Designing a minibinder for a YubB ferredoxin-like protein

The target was the YubB ferredoxin-like domain-containing protein from Alphaproteobacteria.

Target sequence: MADRVSASITIGGTLSRSLLPDLAALIEAEGLSTEWDGEPFTPAQFPDNAPLELMAHEVAWGRFEALEHWCVEHGLAFTRWSGAYPGQWGAERAVFTGAGEVQCYAADEDDYLLIGRCTAERLGSYAAILAHFAAGDFAVPPLSLTS

Starting binder: NERIERIKEELTPILREEARREAGRHHHHSRYSRYGIRHVVIRVEEDGYIYSYIFRIQGEEVTLLSVSVFEAEAFEALR

Backbone model:
Amino acid sequence: MADRVSASITIGGTLSRSLLPDLAALIEAEGLSTEWDGEPFTPAQFPDNAPLELMAHEVAWGRFEALEHWCVEHGLAFTRWSGAYPGQWGAERAVFTGAGEVQCYAADEDDYLLIGRCTAERLGSYAAILAHFAAGDFAVPPLSLTS
Amino acid sequence: NERIERIKEELTPILREEARREAGRHHHHSRYSRYGIRHVVIRVEEDGYIYSYIFRIQGEEVTLLSVSVFEAEAFEALR
């Protein structure tokens, strides 16, 4: 049985309406809801010009692999938080700004970013540390649908 | 159900051939991408419903992970 933790994902950016069924299928396959312990997601819940916030408990490895890959392929920005699995990994935030690579940041159970001593030493300056937090505090843009 | 199995049977050879072309390639990874894994979503609209199939491709292996069924009208109202 895979190690499972709570996780959430916020998705935004520009998406063609023709792709909404694909996105909805990916959301359904991950067992996501728009609130903790909520009902399964339905297409009527797609937001109008707001970020799409989704969450689930008991997520394998704390990652929504197919959904996250799909977002990267289509340039959809996201942040994903996953809780710690004690003894094996800490809480984490993954950030994809819509382009480039996904970057990961240490976080706490409330999705606030953390920095450990090793990371602080590697960054090497207060300015670099602030830039690290600024990058990880990326705000997901509203989900905007085009024809 | 029978419609889902029919569509799966039609798509599997096509996806398997695509997987053979991609066999041995290794997408350089992030922590999200397991090494060499791709995901493909295929949509089929039939009788007012949209069937969305999620496949995982790893090497030459093609696995159907999920099928979602939606009323086509659920998405036409979203503007």

Every structure and binding outcome here was predicted from computer-built models of the interface, and none was measured.

1. With F70L and R79Q, the binder was predicted to bind far more weakly, so the starting design remained the current lead. Phe70, on its third strand, had rested against the target's Ala24, Ala25 and Pro43, while its terminal Arg79 made a backbone hydrogen bond to target Arg17. The mutant could not be placed reliably. Leucine may have covered the nonpolar patch poorly, though neither change was tested alone.

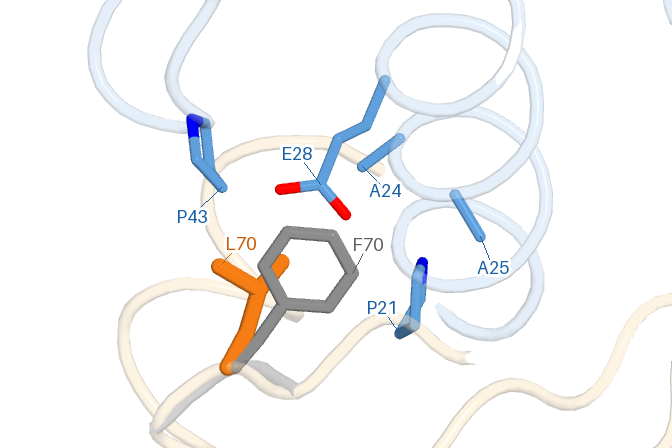
F70L overlaid on the earlier pose, with the old side chain gray, the new one orange, and target residues including Ala24, Ala25 and Pro43 blue. The close-ups each come from a single predicted structure, whose polar contacts are dashed; the text goes by what most predictions agree on, which may be fewer bonds.

2. R79E left predicted affinity about the same and was not kept. The hydrogen bond to target Arg17 survived the charge reversal, as a backbone contact can, although binder Arg34 lost its salt bridge to target Glu65. This tolerance suggested that F70L was the costly half of the first mutant.

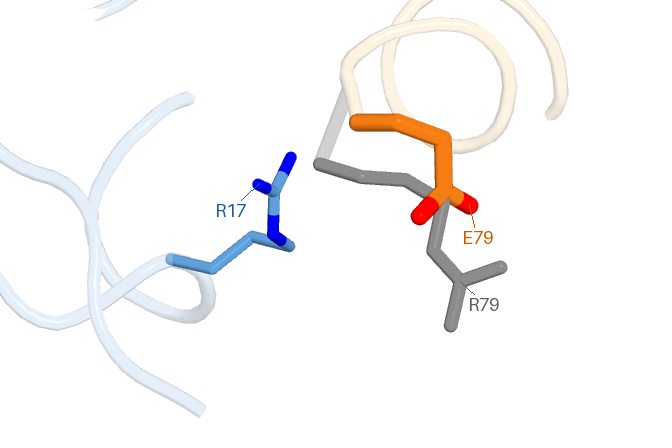
R79E beside target Arg17.

3. H39Y with I54V was predicted to bind more tightly and became the current lead. On the binder's first strand, His39 had touched target Glu65 and Ala66 and hydrogen-bonded to His69. The longer tyrosine lay against all of them and hydrogen-bonded to Glu65. On the second strand, Val54 kept isoleucine's contacts with target Ala25 and Leu26, and elsewhere binder Ser66 reached target Ala29. Tyrosine's fit was a plausible explanation, but the gain belonged to the pair.

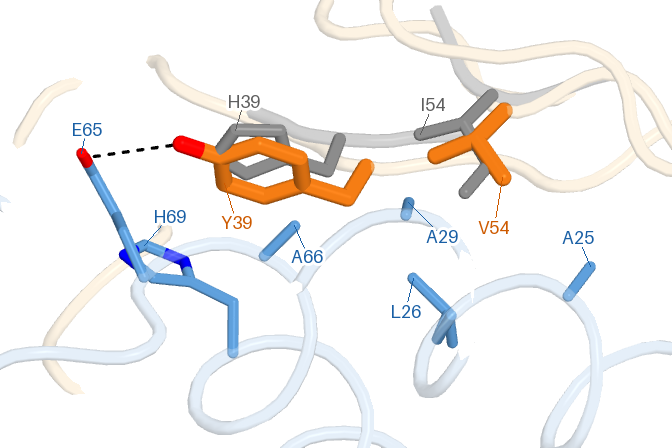
H39Y and I54V with target Ala25, Leu26, Glu65, Ala66 and His69.

4. Adding I14R and S30D was expected to help, and both were carried forward. Position 14, in the binder's first helix, made no lasting target contact before or after. In the binder's loop, Ser30 had only grazed target Glu73, whereas Asp30 settled against target His69 and hydrogen-bonded to it. A carboxylate suits histidine, although a contribution from Arg14 could not be excluded.

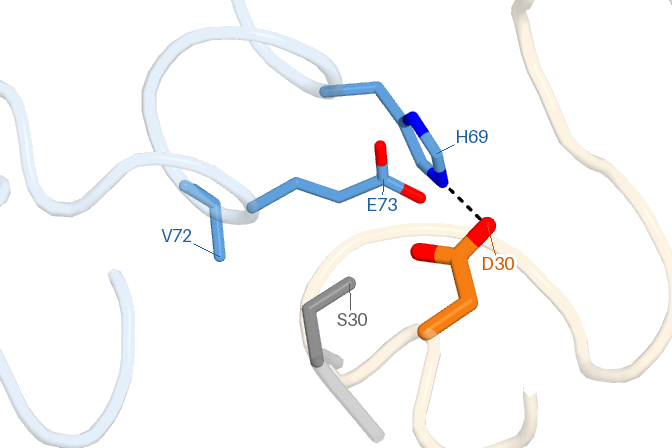
S30D with target His69, Val72 and Glu73.

5. R43F lowered predicted affinity relative to the current lead. Arg43, on the binder's first strand, had touched target Pro21, hydrogen-bonded to the backbone of Ser18 and formed a salt bridge with Asp22. Phenylalanine simply lay against Pro21 and Asp22, and probably paid for covering an acid without offering it a polar partner.

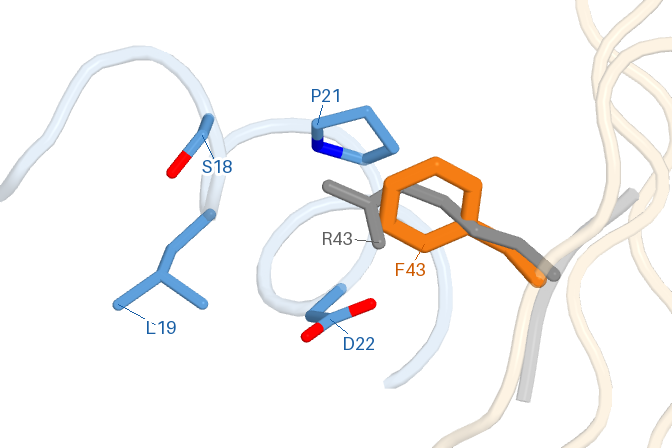
R43F with target Ser18, Pro21 and Asp22.

6. F70K plus A74M was expected to hurt badly. Binder Phe70 had covered target Ala24, Ala25 and Pro43, and Ala74, in the binder's second helix, had also met that proline. No dependable binding position emerged for the mutant. A charge on this nonpolar patch, crowding by methionine, or both could have been responsible.

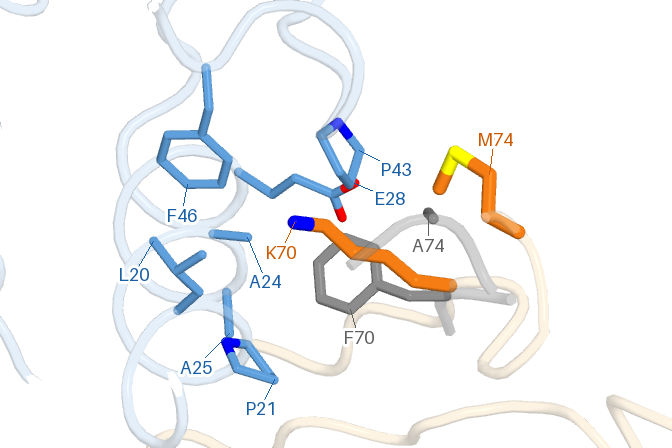
F70K and A74M overlaid on the earlier pose, near target Ala24, Ala25 and Pro43.

7. Predicted affinity was much lower with Y39A. The binder's tyrosine had spanned target Glu65, Ala66 and His69, and without it the complex could not be modelled with confidence. Alanine offers neither a broad ring nor a hydroxyl for Glu65, so this single change pointed to Tyr39 as an anchor.

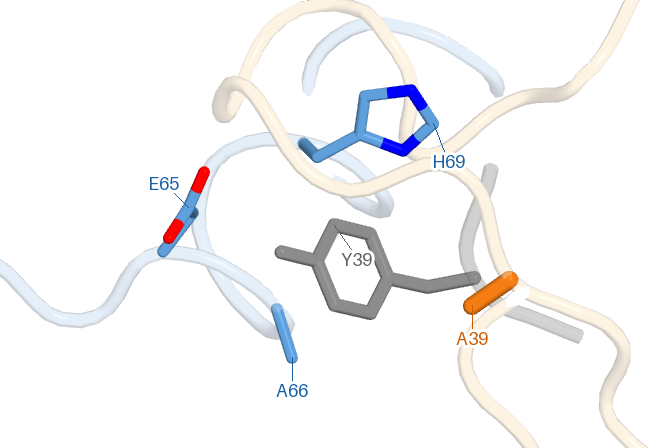
Y39A overlaid on the earlier pose, beside target Glu65, Ala66 and His69.

8. The mutant carrying R31V and S68N was predicted to bind far more weakly. In the current lead, loop residue Arg31 had no consistent target partner, while third-strand Ser68 sat against target Ala25 and hydrogen-bonded to Glu28. Asparagine may have been too large there, but the mutant's uncertain placement and paired changes left the cause open.

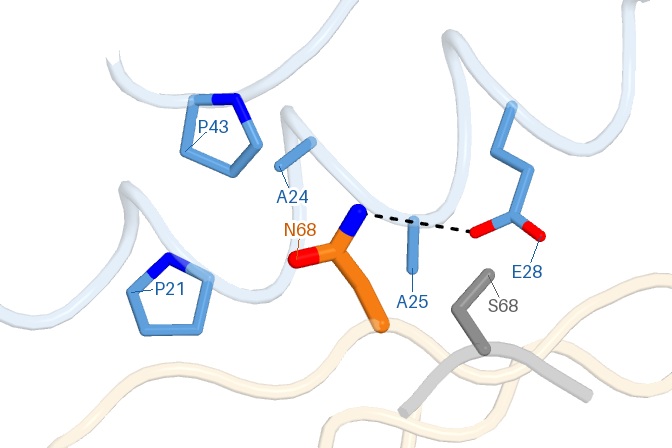
S68N with target Ala24, Ala25 and Glu28.

9. S52E sharply lowered predicted affinity. Ser52, on the binder's second strand, had only brushed target Pro21 and Ala25, yet its replacement left no reliable model of the complex. Glutamate probably brought too much bulk into a tight space, along with negative charge near target Asp22. A light contact does not always mean spare room.

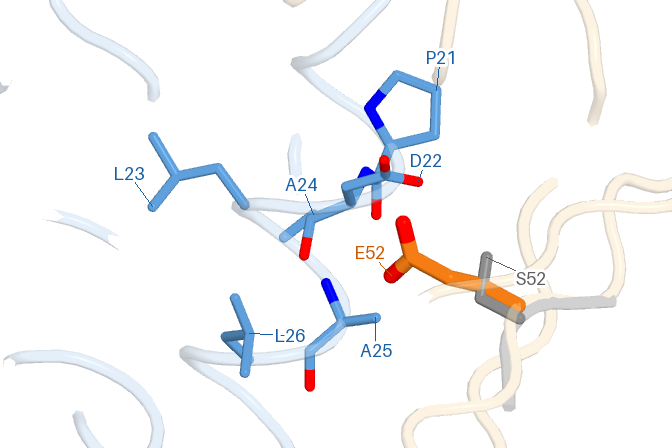
S52E overlaid on the earlier pose, near target Pro21, Asp22 and Ala25.

10. Together, S33Y and V54R were expected to hurt greatly. The binder's loop residue Ser33 had hardly reached target His69, while its Val54 had nestled against target Ala25 and Leu26. The mutant found no convincing fit. A long, charged arginine seemed ill suited to that hydrophobic spot, though the added tyrosine may also have interfered.

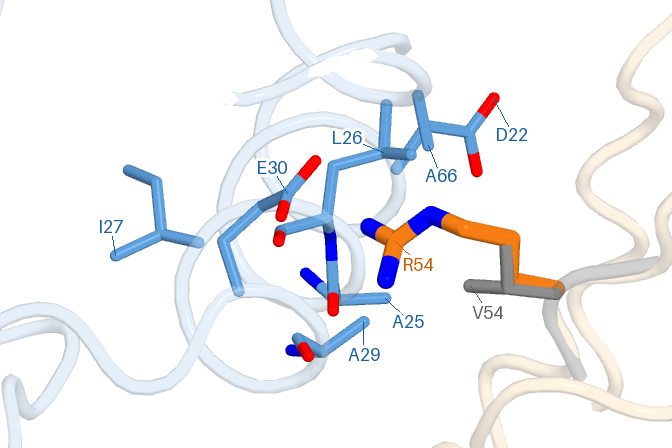
V54R overlaid on the earlier pose, facing target Ala25, Leu26 and Ala29.

11. With V41W, the binder was predicted to bind much more weakly. Its first-strand Val41 had fitted against target Asp22 and Leu26. Tryptophan kept Leu26 but traded Asp22 for Trp70. Binder Val54 also lost touch with target Ala25, and binder Asp30 came close to the like-charged target Glu73. The large ring apparently shifted the interface, and new hydrogen bonds from binder Ser52 and the Leu78 backbone did not compensate.

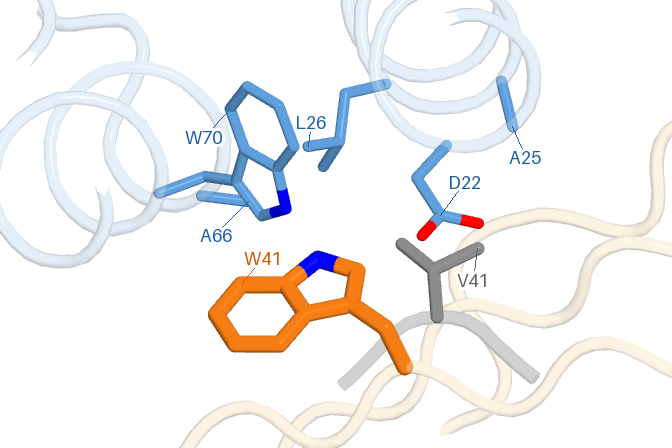
V41W with target Asp22, Leu26 and Trp70.

12. D30H with F70Y gave lower predicted affinity. Binder residue 30 gave up its hydrogen bond to target His69 and leaned on Glu73 instead. Binder Tyr70 kept target Ala24 and Pro43, lost Ala25, and added hydrogen bonds to Glu28 and the Ala24 backbone. Either change could have caused the decline, which came despite those new bonds.

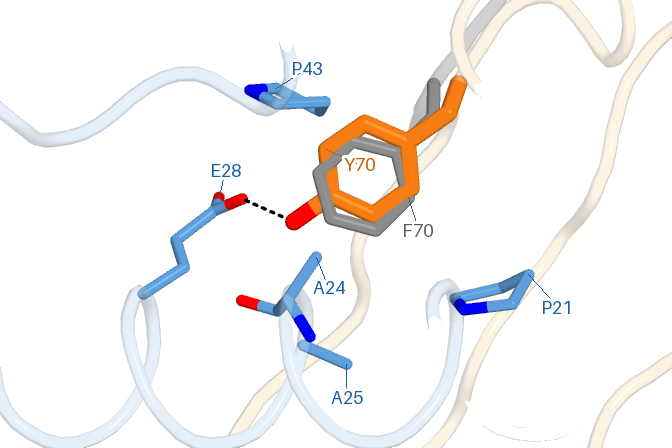
F70Y with target Ala24, Ala25, Glu28 and Pro43.

13. Pairing F70Y with F75E was expected to hurt severely. Phe75, in the binder's second helix, had covered target Leu20, Pro21, Ala24, Pro43 and Phe46, beside the patch under binder Phe70. The mutant's position could not be trusted. Since F70Y had appeared in a milder loss, placing glutamate on this hydrophobic surface was the likelier main cause.

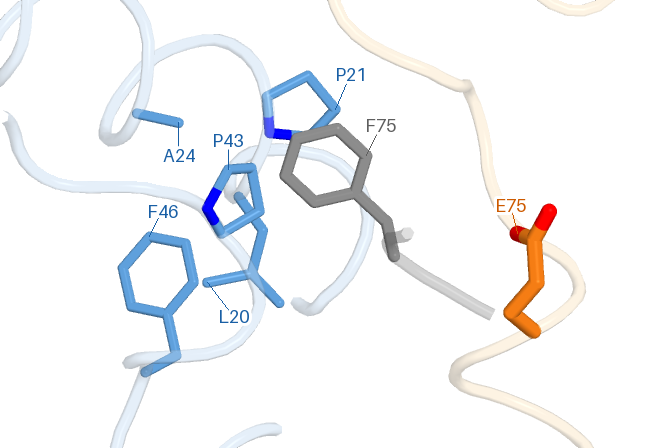
F75E overlaid on the earlier pose, among target Leu20, Pro21, Ala24, Pro43 and Phe46.

14. Y32T made little difference to predicted affinity, and the current lead stayed. In the binder's loop, Tyr32 had hydrogen-bonded to target Glu68 and touched Glu68, Val72 and Val102. Threonine retained only Val72. The contacts did not explain why this cost so little.

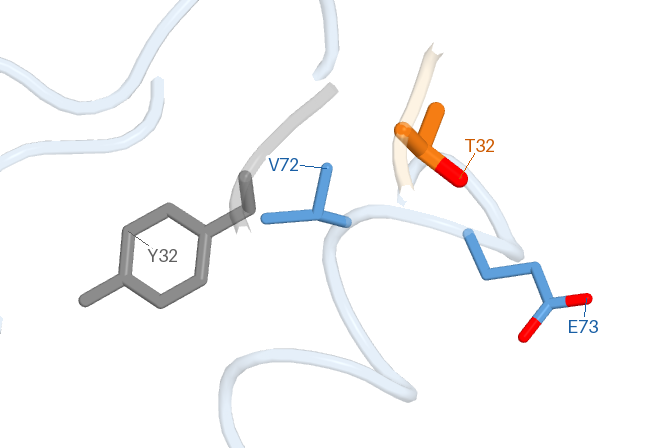
Y32T near target Val72 and Glu73, with the old binder overlaid on the new pose.

15. Predicted affinity fell steeply with Y32E and S68D. Binder Tyr32 had hydrogen-bonded to target Glu68, and binder Ser68 to target Glu28. Each change therefore put an acid where a hydroxyl had faced a glutamate. Repulsion was a reasonable inference, though there was no reliable structure to support it or to divide the blame.

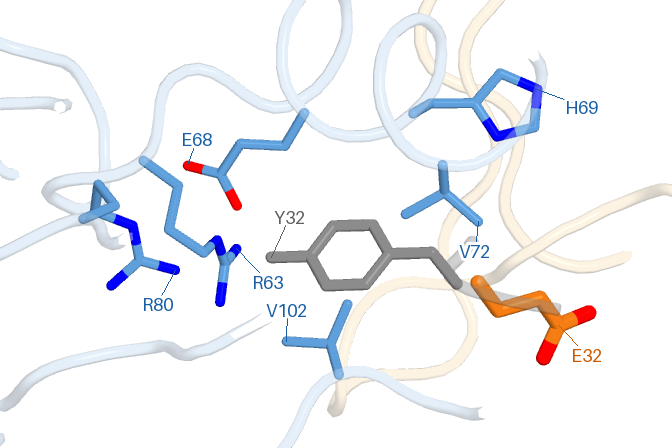
Y32E with target Glu68, His69, Val72 and Val102.

16. The R43S mutant was predicted to bind more tightly and became the current lead. The binder gave up arginine's contacts with target Ser18 and Pro21, and exchanged its salt bridge to Asp22 for a hydrogen bond. Serine may have satisfied the acid, as phenylalanine could not, without the cost of pinning down a long, flexible side chain.

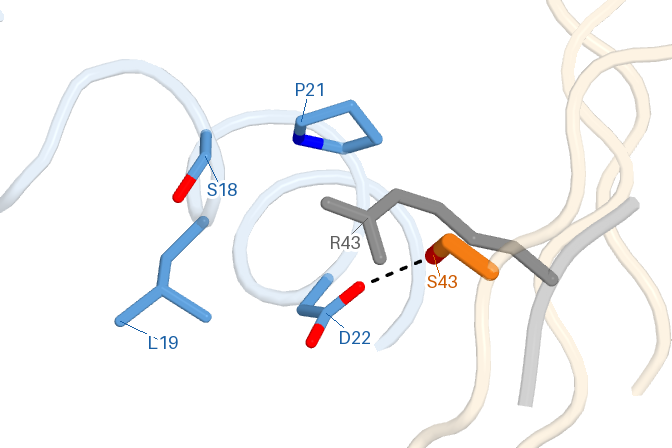
R43S with target Ser18, Pro21 and Asp22.

17. I50L combined with F75E was predicted to bind far more weakly. On the binder's second strand, Leu50 preserved isoleucine's contact with target Pro21. Binder Glu75, however, merely skimmed Pro21, where phenylalanine had covered target Leu20, Pro21, Ala24 and Pro43. Binder Tyr32 also lost target Val102. The lost hydrophobic packing again implicated F75E, although it was never tested alone.

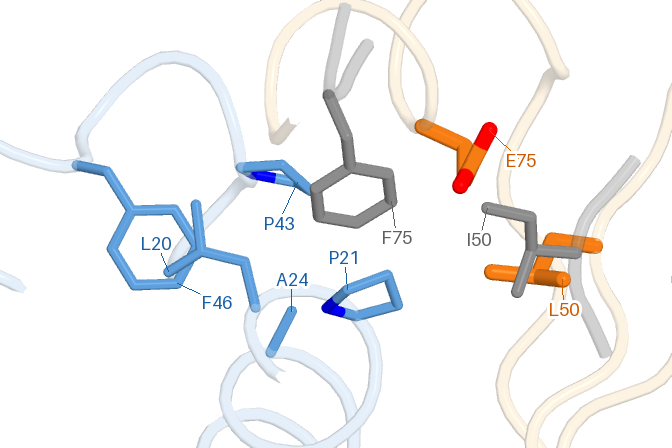
F75E and I50L with target Leu20, Pro21, Ala24 and Pro43.

The best design was mutant 16, which carried I14R, S30D, H39Y, R43S and I54V. It had a confidently modelled interface and was predicted to bind far more tightly than the start.

Final binder: NERIERIKEELTPRLREEARREAGRHHHHDRYSRYGIRYVVISVEEDGYIYSYVFRIQGEEVTLLSVSVFEAEAFEALR

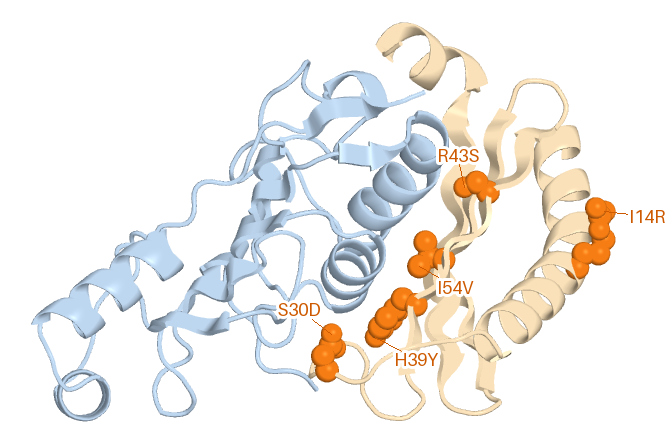
The whole final complex, with the target pale blue, the binder pale orange and the side chains that differ from the start as orange spheres.

For this target, the predictions favored hydrophobic cover over its Leu20, Pro21, Ala24, Ala25 and Pro43, supplied by binder Phe70 and Phe75. They also favored a tyrosine at binder position 39, lying across target Glu65, Ala66 and His69. Between these anchors, compact side chains fared best: valines at binder positions 41 and 54 against target Leu26, serine at 52, and serines at 43 and 68 to hydrogen-bond with target Asp22 and Glu28. Aspartate at binder position 30 may have helped, while positions 32 and 79 each tolerated a substitution.

The predictions argued against trimming the binder's aromatic anchors, crowding its strands with bulky residues, placing charges on the target's hydrophobic patches, or pointing acids at its acidic side chains.